# Editing a nanobody against an Hpt domain-containing protein

The target is an Hpt domain-containing protein from a Vulcanimicrobiota bacterium.

Target sequence: MQSFDREKALKTFGSADVLREAGAVYLAEAEGMFGQLRQAAETRDFEALREKAHWIKGGMVYLHATPAAETARAIEQAAKDGEESTLDPLVEQLGQQMAALGRALSQEVAR

Starting nanobody, numbered sequentially along the chain: QVQLVESGGGLVQAGGSLRLSCAASGRTFEDYVMGWFRQAPGKEREFVAAIGSDGDSTYYADSVKGRFTISRDNAKNTVYLQMNSLKPEDTAVYYCAALDVDGTLRNLRNLEVYWGQGTQVTVSS

Co-folded model of the target and the binder:
Amino acid sequence: MQSFDREKALKTFGSADVLREAGAVYLAEAEGMFGQLRQAAETRDFEALREKAHWIKGGMVYLHATPAAETARAIEQAAKDGEESTLDPLVEQLGQQMAALGRALSQEVAR
Amino acid sequence: QVQLVESGGGLVQAGGSLRLSCAASGRTFEDYVMGWFRQAPGKEREFVAAIGSDGDSTYYADSVKGRFTISRDNAKNTVYLQMNSLKPEDTAVYYCAALDVDGTLRNLRNLEVYWGQGTQVTVSS
Repeated sequence: MQSFDREKALKTFGSADVLREAGAVYLAEAEGMFGQLRQAAETRDFEALREKAHWIKGGMVYLHATPAAETARAIEQAAKDGEESTLDPLVEQLGQQMAALGRALSQEVAR
Repeated sequence: QVQLVESGGGLVQAGGSLRLSCAASGRTFEDYVMGWFRQAPGKEREFVAAIGSDGDSTYYADSVKGRFTISRDNAKNTVYLQMNSLKPEDTAVYYCAALDVDGTLRNLRNLEVYWGQGTQVTVSS
């Protein structure tokens, strides 16, 4: 399963050099970004949860990381709707998808 | 716009240590992801390490993990690379990078990268 579409990402960023730089940003920021989302979910702070999910979704869209982007969108919608029953599985799924994206981007950065 | 000046490079024996510094001037240093890249003769520039704006989130290339430590001092607008257990394969020009992620989402669409001029590190066997 591909964590991101590299061909589309190359077109979006314009070159492999810029994609590597975007990868470095993701790798430096991703754990912190996810940690903030996880904390908002644990405390059921739906306003913060919606905001953090929206931010993560935006980054995933630019990287063409569709699985993580779709999961972040689902979390954003659940927070907007106040739906608690789906949150914990979705947050766990996003964490797994962001970790897989990190492994793929570490290969990109190393190229 | 930001200007970056690296220092601390030099000649060192294998197994030795060096500490690189990168002083930044210009806009708000604390908003950037800071990184180190290196380029050996005849090779493409490769990633070495990055540190997030919070100063706690770090990432390292596998080839340097456990030997190199990136850190930052936002009060001095400076990022550091502590290089221990140096190997001849670490010989390269080391470049500091400031990666400006515009917007509230760390918006990668508008990513701008500012580079220093580089500092030479030479590790003799």

Every structure and outcome here comes from comparing predicted complexes, and none is measured.

## Step 1

Problem: What do Thr104Leu and Leu105Phe do in the binder's CDR3 loop?

Solution: The modelled interface improves, and the pair enters the baseline, the best design so far. Thr104 rests on target Trp55, which Leu105 only grazes. Now Leu104 lies against target Val25, Tyr26 and Leu63, while Phe105 meets target Met33 and Gly59. Larger nonpolar side chains probably suit this hydrophobic patch, though contacts also shift elsewhere and neither edit can be credited alone.

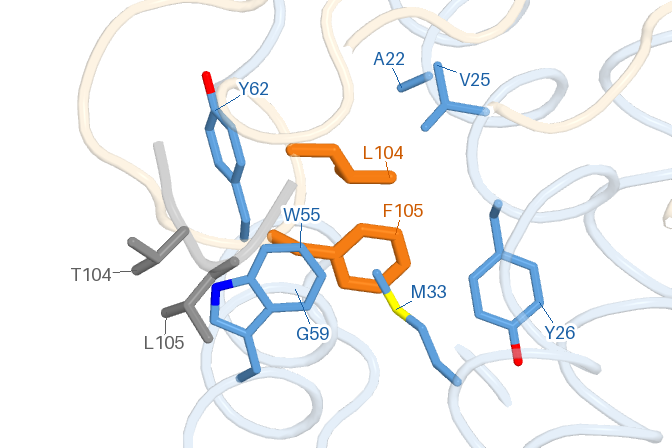
Thr104Leu and Leu105Phe (old side chains gray, new orange), with target residues including Val25, Tyr26, Met33 and Trp55 in blue. Each close-up shows one of several predicted models, with close polar atoms joined by dashes; the description keeps to bonds found in a majority of the models.

## Step 2

Problem: How does Val33Leu in CDR1 fare alongside Leu104His?

Solution: The pair is predicted to be strongly deleterious, and the baseline stands. Val33 contacts target Val25, Ala28 and Glu29, and Leu104 occupies the hydrophobic patch, but the variant has no reliable placement. Leucine may crowd the first site, and histidine may be too polar for the second.

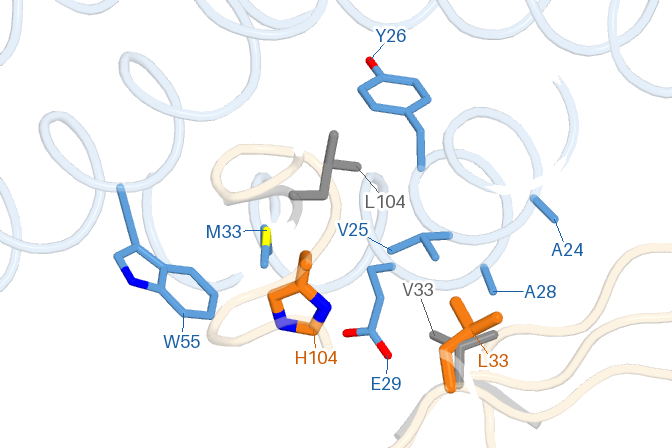
Val33Leu and Leu104His overlaid on the earlier pose, near target Val25, Tyr26, Ala28 and Glu29.

## Step 3

Problem: What follows from Leu99Tyr and Asn110Leu, both in CDR3?

Solution: The modelled interface deteriorates sharply, so both are dropped. Leu99 sits against target Glu21 and Val25, while Asn110 only brushes target Tyr62. The new binding mode is uncertain, but a tyrosine ring may not fit the space that leucine fills.

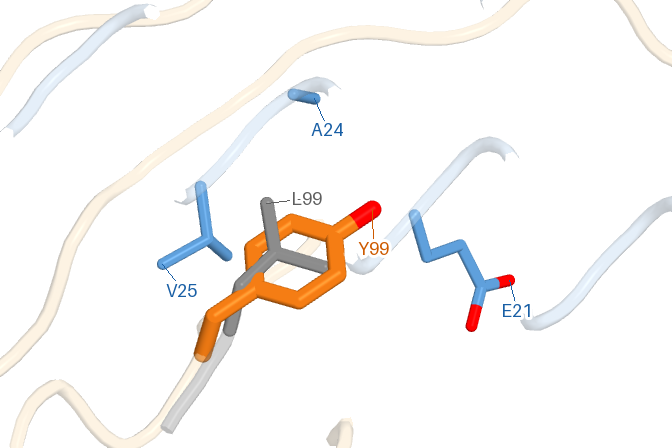
Leu99Tyr beside target Glu21, Ala24 and Val25.

## Step 4

Problem: What about Ser53Asn in CDR2 with Arg109Trp in CDR3?

Solution: This combination is predicted to be very harmful and is discarded. Ser53 hydrogen-bonds to target Glu29 through both backbone and side chain, and Arg109 skims target Tyr62. The variant cannot be placed confidently, so disturbed hydrogen bonds and tryptophan's bulk both remain possible causes.

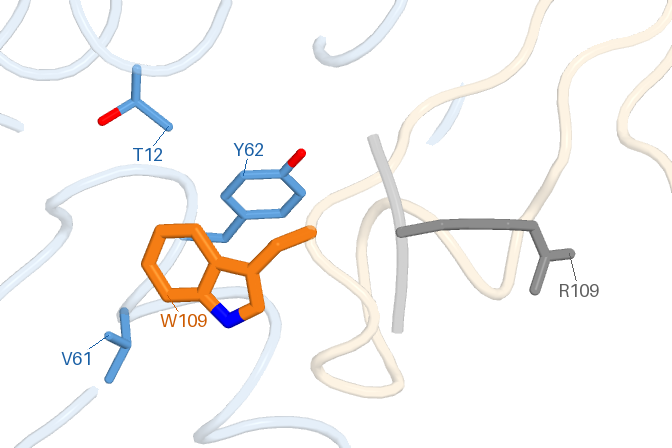
Arg109Trp overlaid on the earlier pose, near target Thr12, Val61 and Tyr62.

## Step 5

Problem: How does the design respond to Asp102Phe and Leu111Ser in CDR3?

Solution: The predicted effect is severely deleterious, leaving the baseline unchanged. Asp102 has no consistent partner, whereas Leu111 leans on target Glu21 and Ala22. No dependable pose emerges, perhaps because small, polar serine gives up that packing.

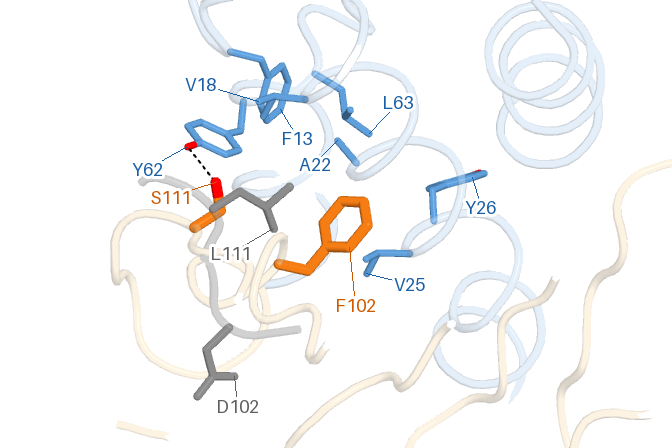
Asp102Phe and Leu111Ser with target residues including Phe13, Val18, Ala22 and Tyr62.

## Step 6

Problem: What happens with Gly52Ser in CDR2 and Asp102Met?

Solution: Together they are predicted to be beneficial, and both join the baseline. Gly52 only grazes target Ala28 and Glu29, while Ser52 settles against Ala28. Met102 reaches target Trp55, where aspartate had no steady contact, although binder Phe105 leaves target Gly59. The gain could come from filling a small gap, from laying methionine on an aromatic ring, or both.

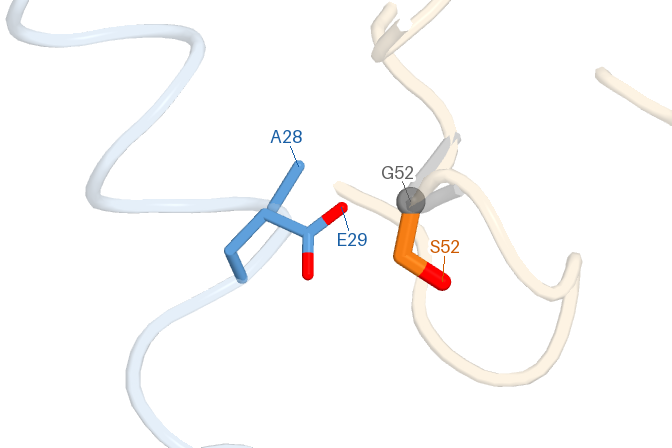
Gly52Ser next to target Ala28 and Glu29.

## Step 7

Problem: What is the effect of Ser53Arg with Leu104Phe?

Solution: It is predicted to be roughly neutral, so the baseline stays. Arg53 keeps the backbone hydrogen bond to target Glu29 and replaces serine's second bond with packing and a salt bridge. Phe104 retains leucine's contacts with target Val25, Tyr62 and Leu63, trading Tyr26 for Ala22 and Gly59. These may be even exchanges, or opposing effects that cancel.

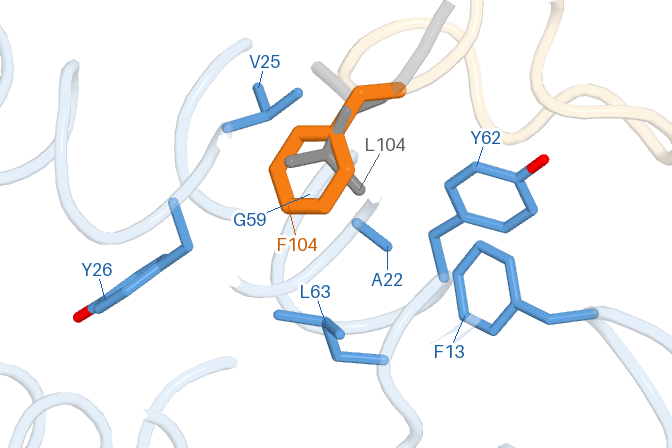
Leu104Phe among target residues including Ala22, Val25, Gly59, Tyr62 and Leu63.

## Step 8

Problem: How do Ser52Pro and Asn110Gln affect the complex?

Solution: The modelled interface deteriorates badly, and neither is kept. Ser52 rests on target Ala28 and Asn110 lightly touches target Tyr62, but their replacements cannot be reliably located. Proline's rigid ring might distort CDR2.

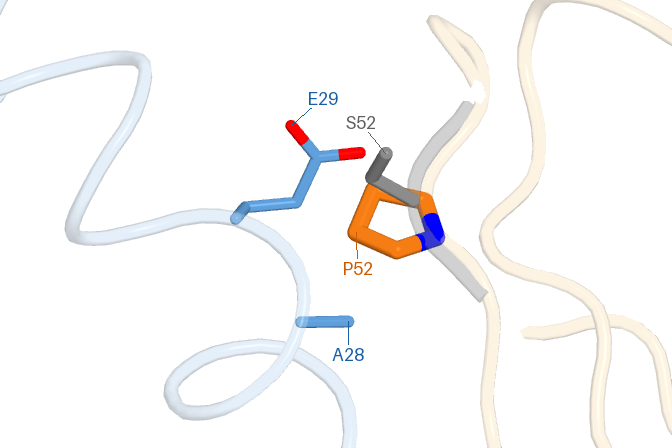
Ser52Pro overlaid on the earlier pose, by target Ala28 and Glu29.

## Step 9

Problem: What comes of Ala50Ile in CDR2 and Val113Lys in CDR3?

Solution: They are predicted to be highly harmful and are set aside. Ala50 just reaches target Ala24 and Ala28, and Val113 lies against target Glu21. The variant's pose is unresolved. Isoleucine may lack room, and placing lysine near a glutamate does not guarantee a salt bridge.

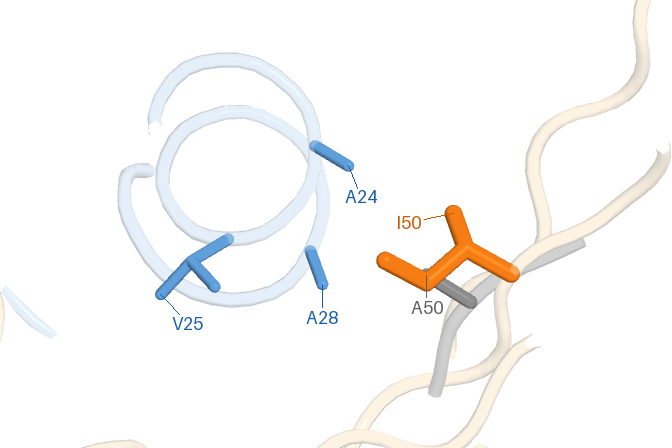
Ala50Ile facing target Ala24, Val25 and Ala28.

## Step 10

Problem: What if CDR2 carries Ser52Val and Tyr59Ile?

Solution: The modelled interface deteriorates greatly, so the baseline holds. Ser52 meets target Ala28, while Tyr59 spans target Leu27 and Ser106. With no trustworthy new pose, one can only infer that valine is too broad or isoleucine lacks tyrosine's reach.

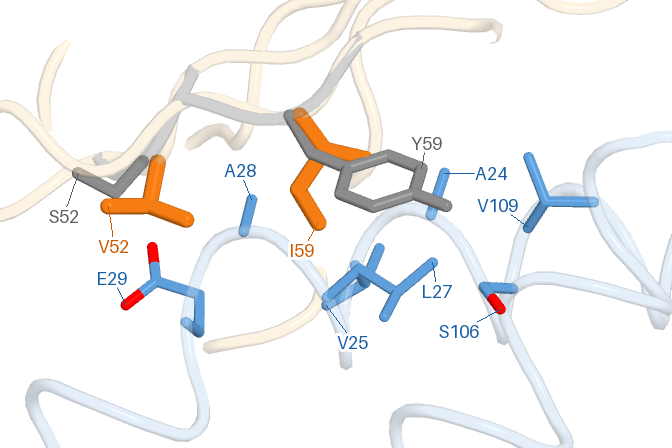
Ser52Val and Tyr59Ile overlaid on the earlier pose, near target Leu27, Ala28 and Ser106.

## Step 11

Problem: What does Val33Leu do by itself?

Solution: It is predicted to be strongly deleterious and is rejected. Valine nestles against target Val25, Ala28 and Glu29, whereas the leucine variant finds no convincing placement. Both residues are hydrophobic, which points to size or shape. This edit alone could account for step 2.

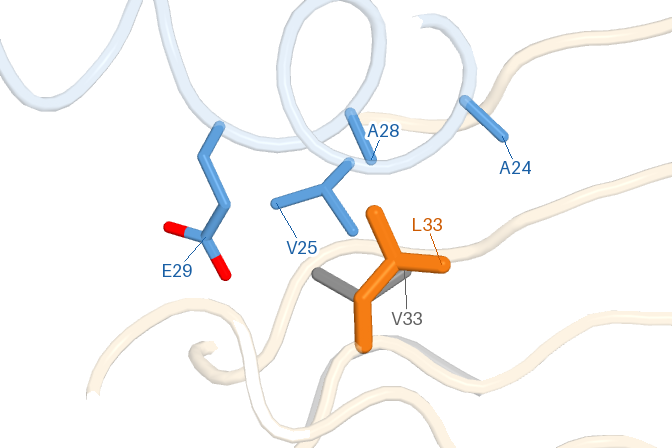
Val33Leu overlaid on the earlier pose, with target Ala24, Val25, Ala28 and Glu29.

## Step 12

Problem: How do the neighbouring edits Asn110Tyr and Leu111Lys fare?

Solution: The pair is predicted to be harmful and is not retained. Asn110's glancing contact with target Tyr62 and Leu111's packing against target Glu21 and Ala22 disappear, and neither replacement finds a steady partner. As in step 5, position 111 seems to need a nonpolar side chain.

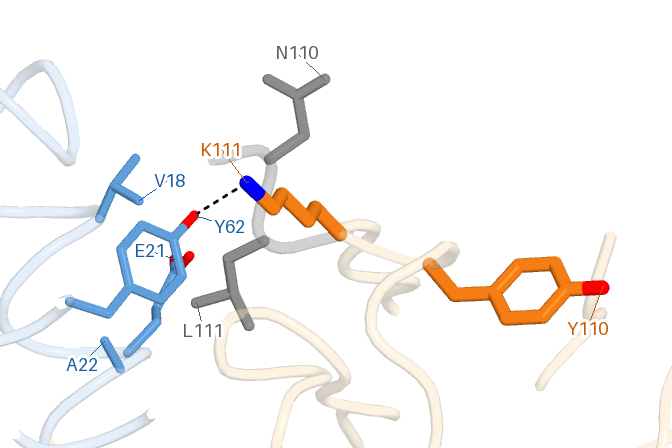
Asn110Tyr and Leu111Lys with target Val18, Glu21, Ala22 and Tyr62.

## Step 13

Problem: What is the result of Ser53Lys alone?

Solution: The modelled interface deteriorates steeply, so serine stays. Lys53 preserves the backbone hydrogen bond to target Glu29 but loses the second bond, without the salt bridge that arginine makes in step 7. That uncompensated loss may matter, though other contacts shift too, with binder Phe105 leaving target Trp55.

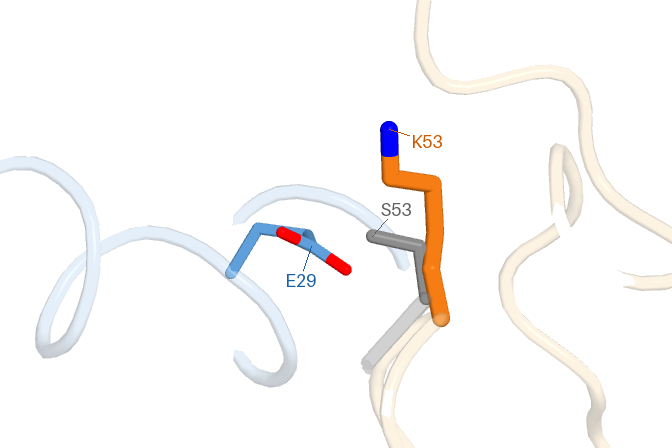
Ser53Lys beside target Glu29.

## Step 14

Problem: Where do Ser52Ile and the CDR3 edit Leu108Ile lead?

Solution: They are predicted to be very harmful, and both are dropped. The variant has no dependable pose. Since Leu108 lacks a steady target contact while Ser52 sits against target Ala28, crowding at position 52 is the likelier explanation.

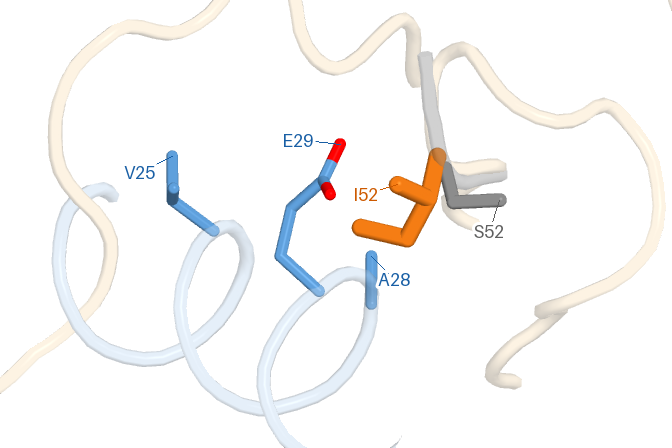
Ser52Ile overlaid on the earlier pose, near target Val25, Ala28 and Glu29.

## Step 15

Problem: What happens when Ser52Tyr accompanies Phe105Asn?

Solution: A severely deleterious effect is predicted, and the baseline remains. Ser52 contacts target Ala28, and Phe105 lies against target Glu29, Met33 and Trp55, but the new arrangement is uncertain. Adding a ring in a tight spot and removing one from a largely nonpolar site could both be costly.

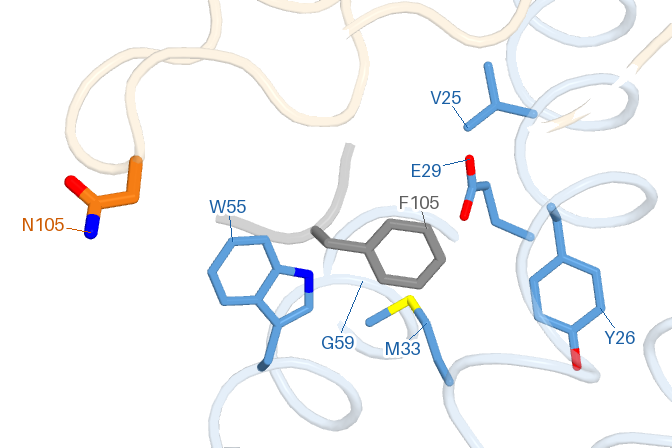
Phe105Asn overlaid on the earlier pose, near target Tyr26, Glu29, Met33 and Trp55.

## Step 16

Problem: How does CDR3 respond to Leu104Gln and Leu108Arg?

Solution: The modelled interface deteriorates heavily, so neither carries forward. Leu104 contacts target Val25, Tyr26, Tyr62 and Leu63, while Gln104 holds none of them. Arg108 adds only a light touch on target Tyr62, where leucine had no steady partner. A polar amide probably suits this hydrophobic patch poorly.

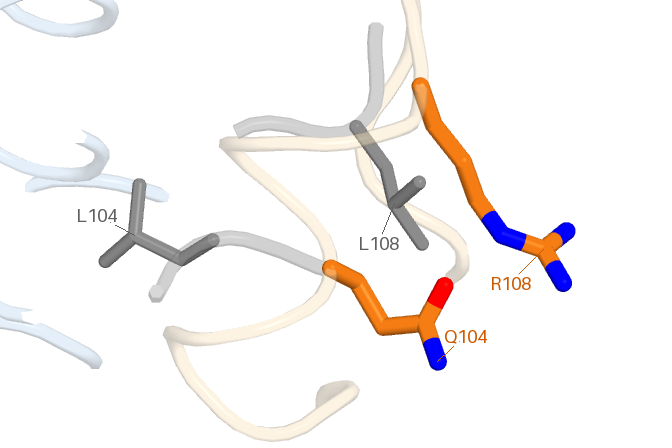
Leu104Gln and Leu108Arg, with the old binder overlaid on the new pose and no target residue close enough to draw.

## Step 17

Problem: What do Tyr59Lys and Asn110Arg change?

Solution: They are predicted to be strongly harmful and are discarded. Lys59 keeps tyrosine's contact with target Leu27, loses target Ser106 and forms a salt bridge with target Glu31. Arg110, like asparagine, merely brushes target Tyr62. Further interactions appear elsewhere, so the contacts do not readily explain this result.

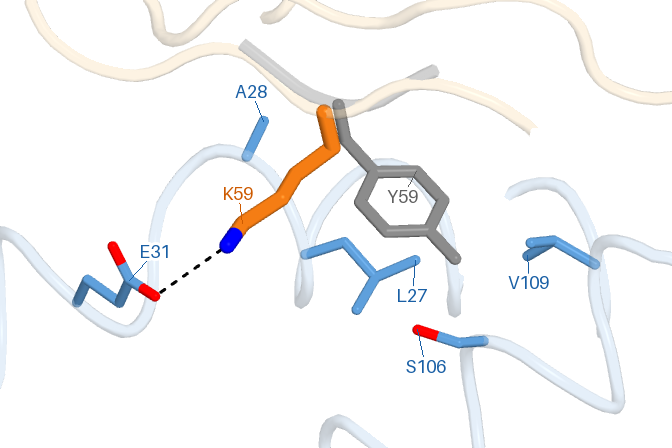
Tyr59Lys with target Leu27, Ala28, Glu31, Ser106 and Val109.

## Step 18

Problem: How does Leu111Phe fare on its own?

Solution: It is predicted to be helpful and enters the baseline. Phe111 keeps leucine's contacts with target Glu21 and Ala22, adds target Phe13, Val18, Val25 and Tyr62, and makes a backbone hydrogen bond to that tyrosine. The ring appears to fill a hydrophobic hollow more completely, outweighing some packing lost by binder Leu99 and Leu104.

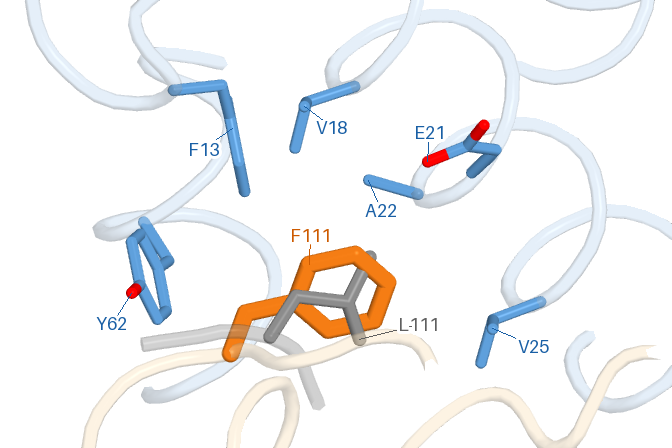
Leu111Phe among target Phe13, Val18, Glu21, Ala22, Val25 and Tyr62.

## Step 19

Problem: What does the single edit Ala50Glu do?

Solution: The modelled interface deteriorates sharply, and alanine stays. Ala50 lightly touches target Ala24 and Ala28, while the glutamate variant cannot be placed with confidence. Burying a charge may be costly, but limited room would also fit the isoleucine result in step 9.

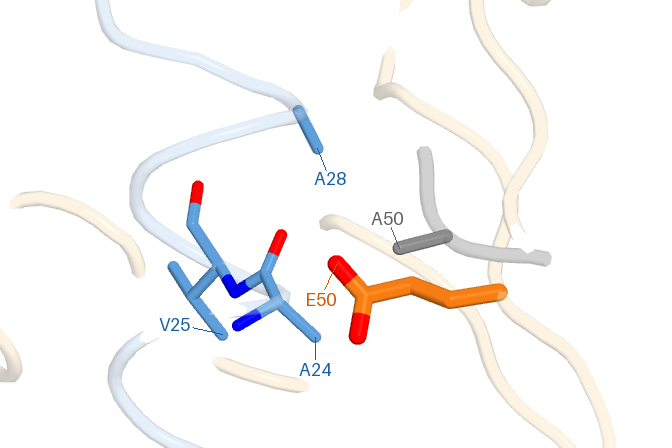
Ala50Glu facing target Ala24, Val25 and Ala28.

## What this target wants from a binder

The best design comes from step 18 and carries Gly52Ser, Asp102Met, Thr104Leu, Leu105Phe and Leu111Phe. Its interface is confidently predicted and greatly improved over the starting model.

Final sequence: QVQLVESGGGLVQAGGSLRLSCAASGRTFEDYVMGWFRQAPGKEREFVAAISSDGDSTYYADSVKGRFTISRDNAKNTVYLQMNSLKPEDTAVYYCAALDVMGLFRNLRNFEVYWGQGTQVTVSS

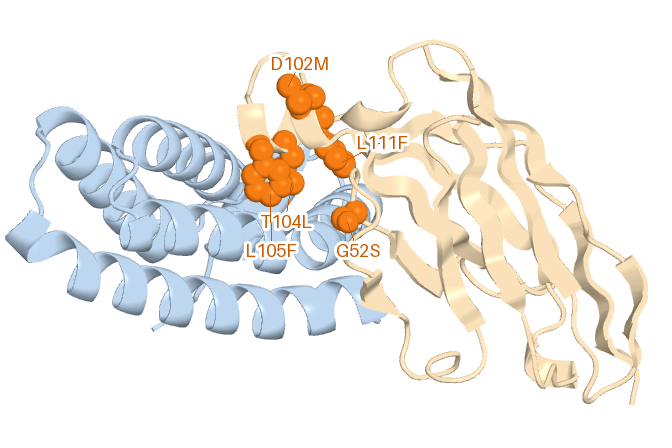
The final complex, with the target pale blue, the binder pale orange and the side chains that differ from the start as orange spheres.

The predictions favor large hydrophobic side chains at three CDR3 positions. In the final model, Leu104 and Phe111 share target Phe13, Val25 and Tyr62, while Phe105 covers target Met33 and Gly59. The case for Phe111 is clearest, because that edit is made alone.

Around this core, binder Val33 and Leu99 meet target Val25, Tyr59 rests on target Leu27, and Val113 lies against target Glu21. The nanobody framework contributes too, with Phe37 and Trp115 on target Glu21 and Phe47 on target Ala24 and Val109. Facing the target helix around Ala28 and Glu29, the predictions prefer compact binder residues: valine at 33, alanine at 50, serine at 52 and a hydrogen-bonding serine at 53, where arginine appears tolerable alongside Leu104Phe.

Single edits argue against leucine at binder position 33, glutamate at 50 and lysine at 53. Less directly, paired edits suggest avoiding anything bulkier than serine at 52, replacements for Tyr59, and polar residues at 104, 105 or 111.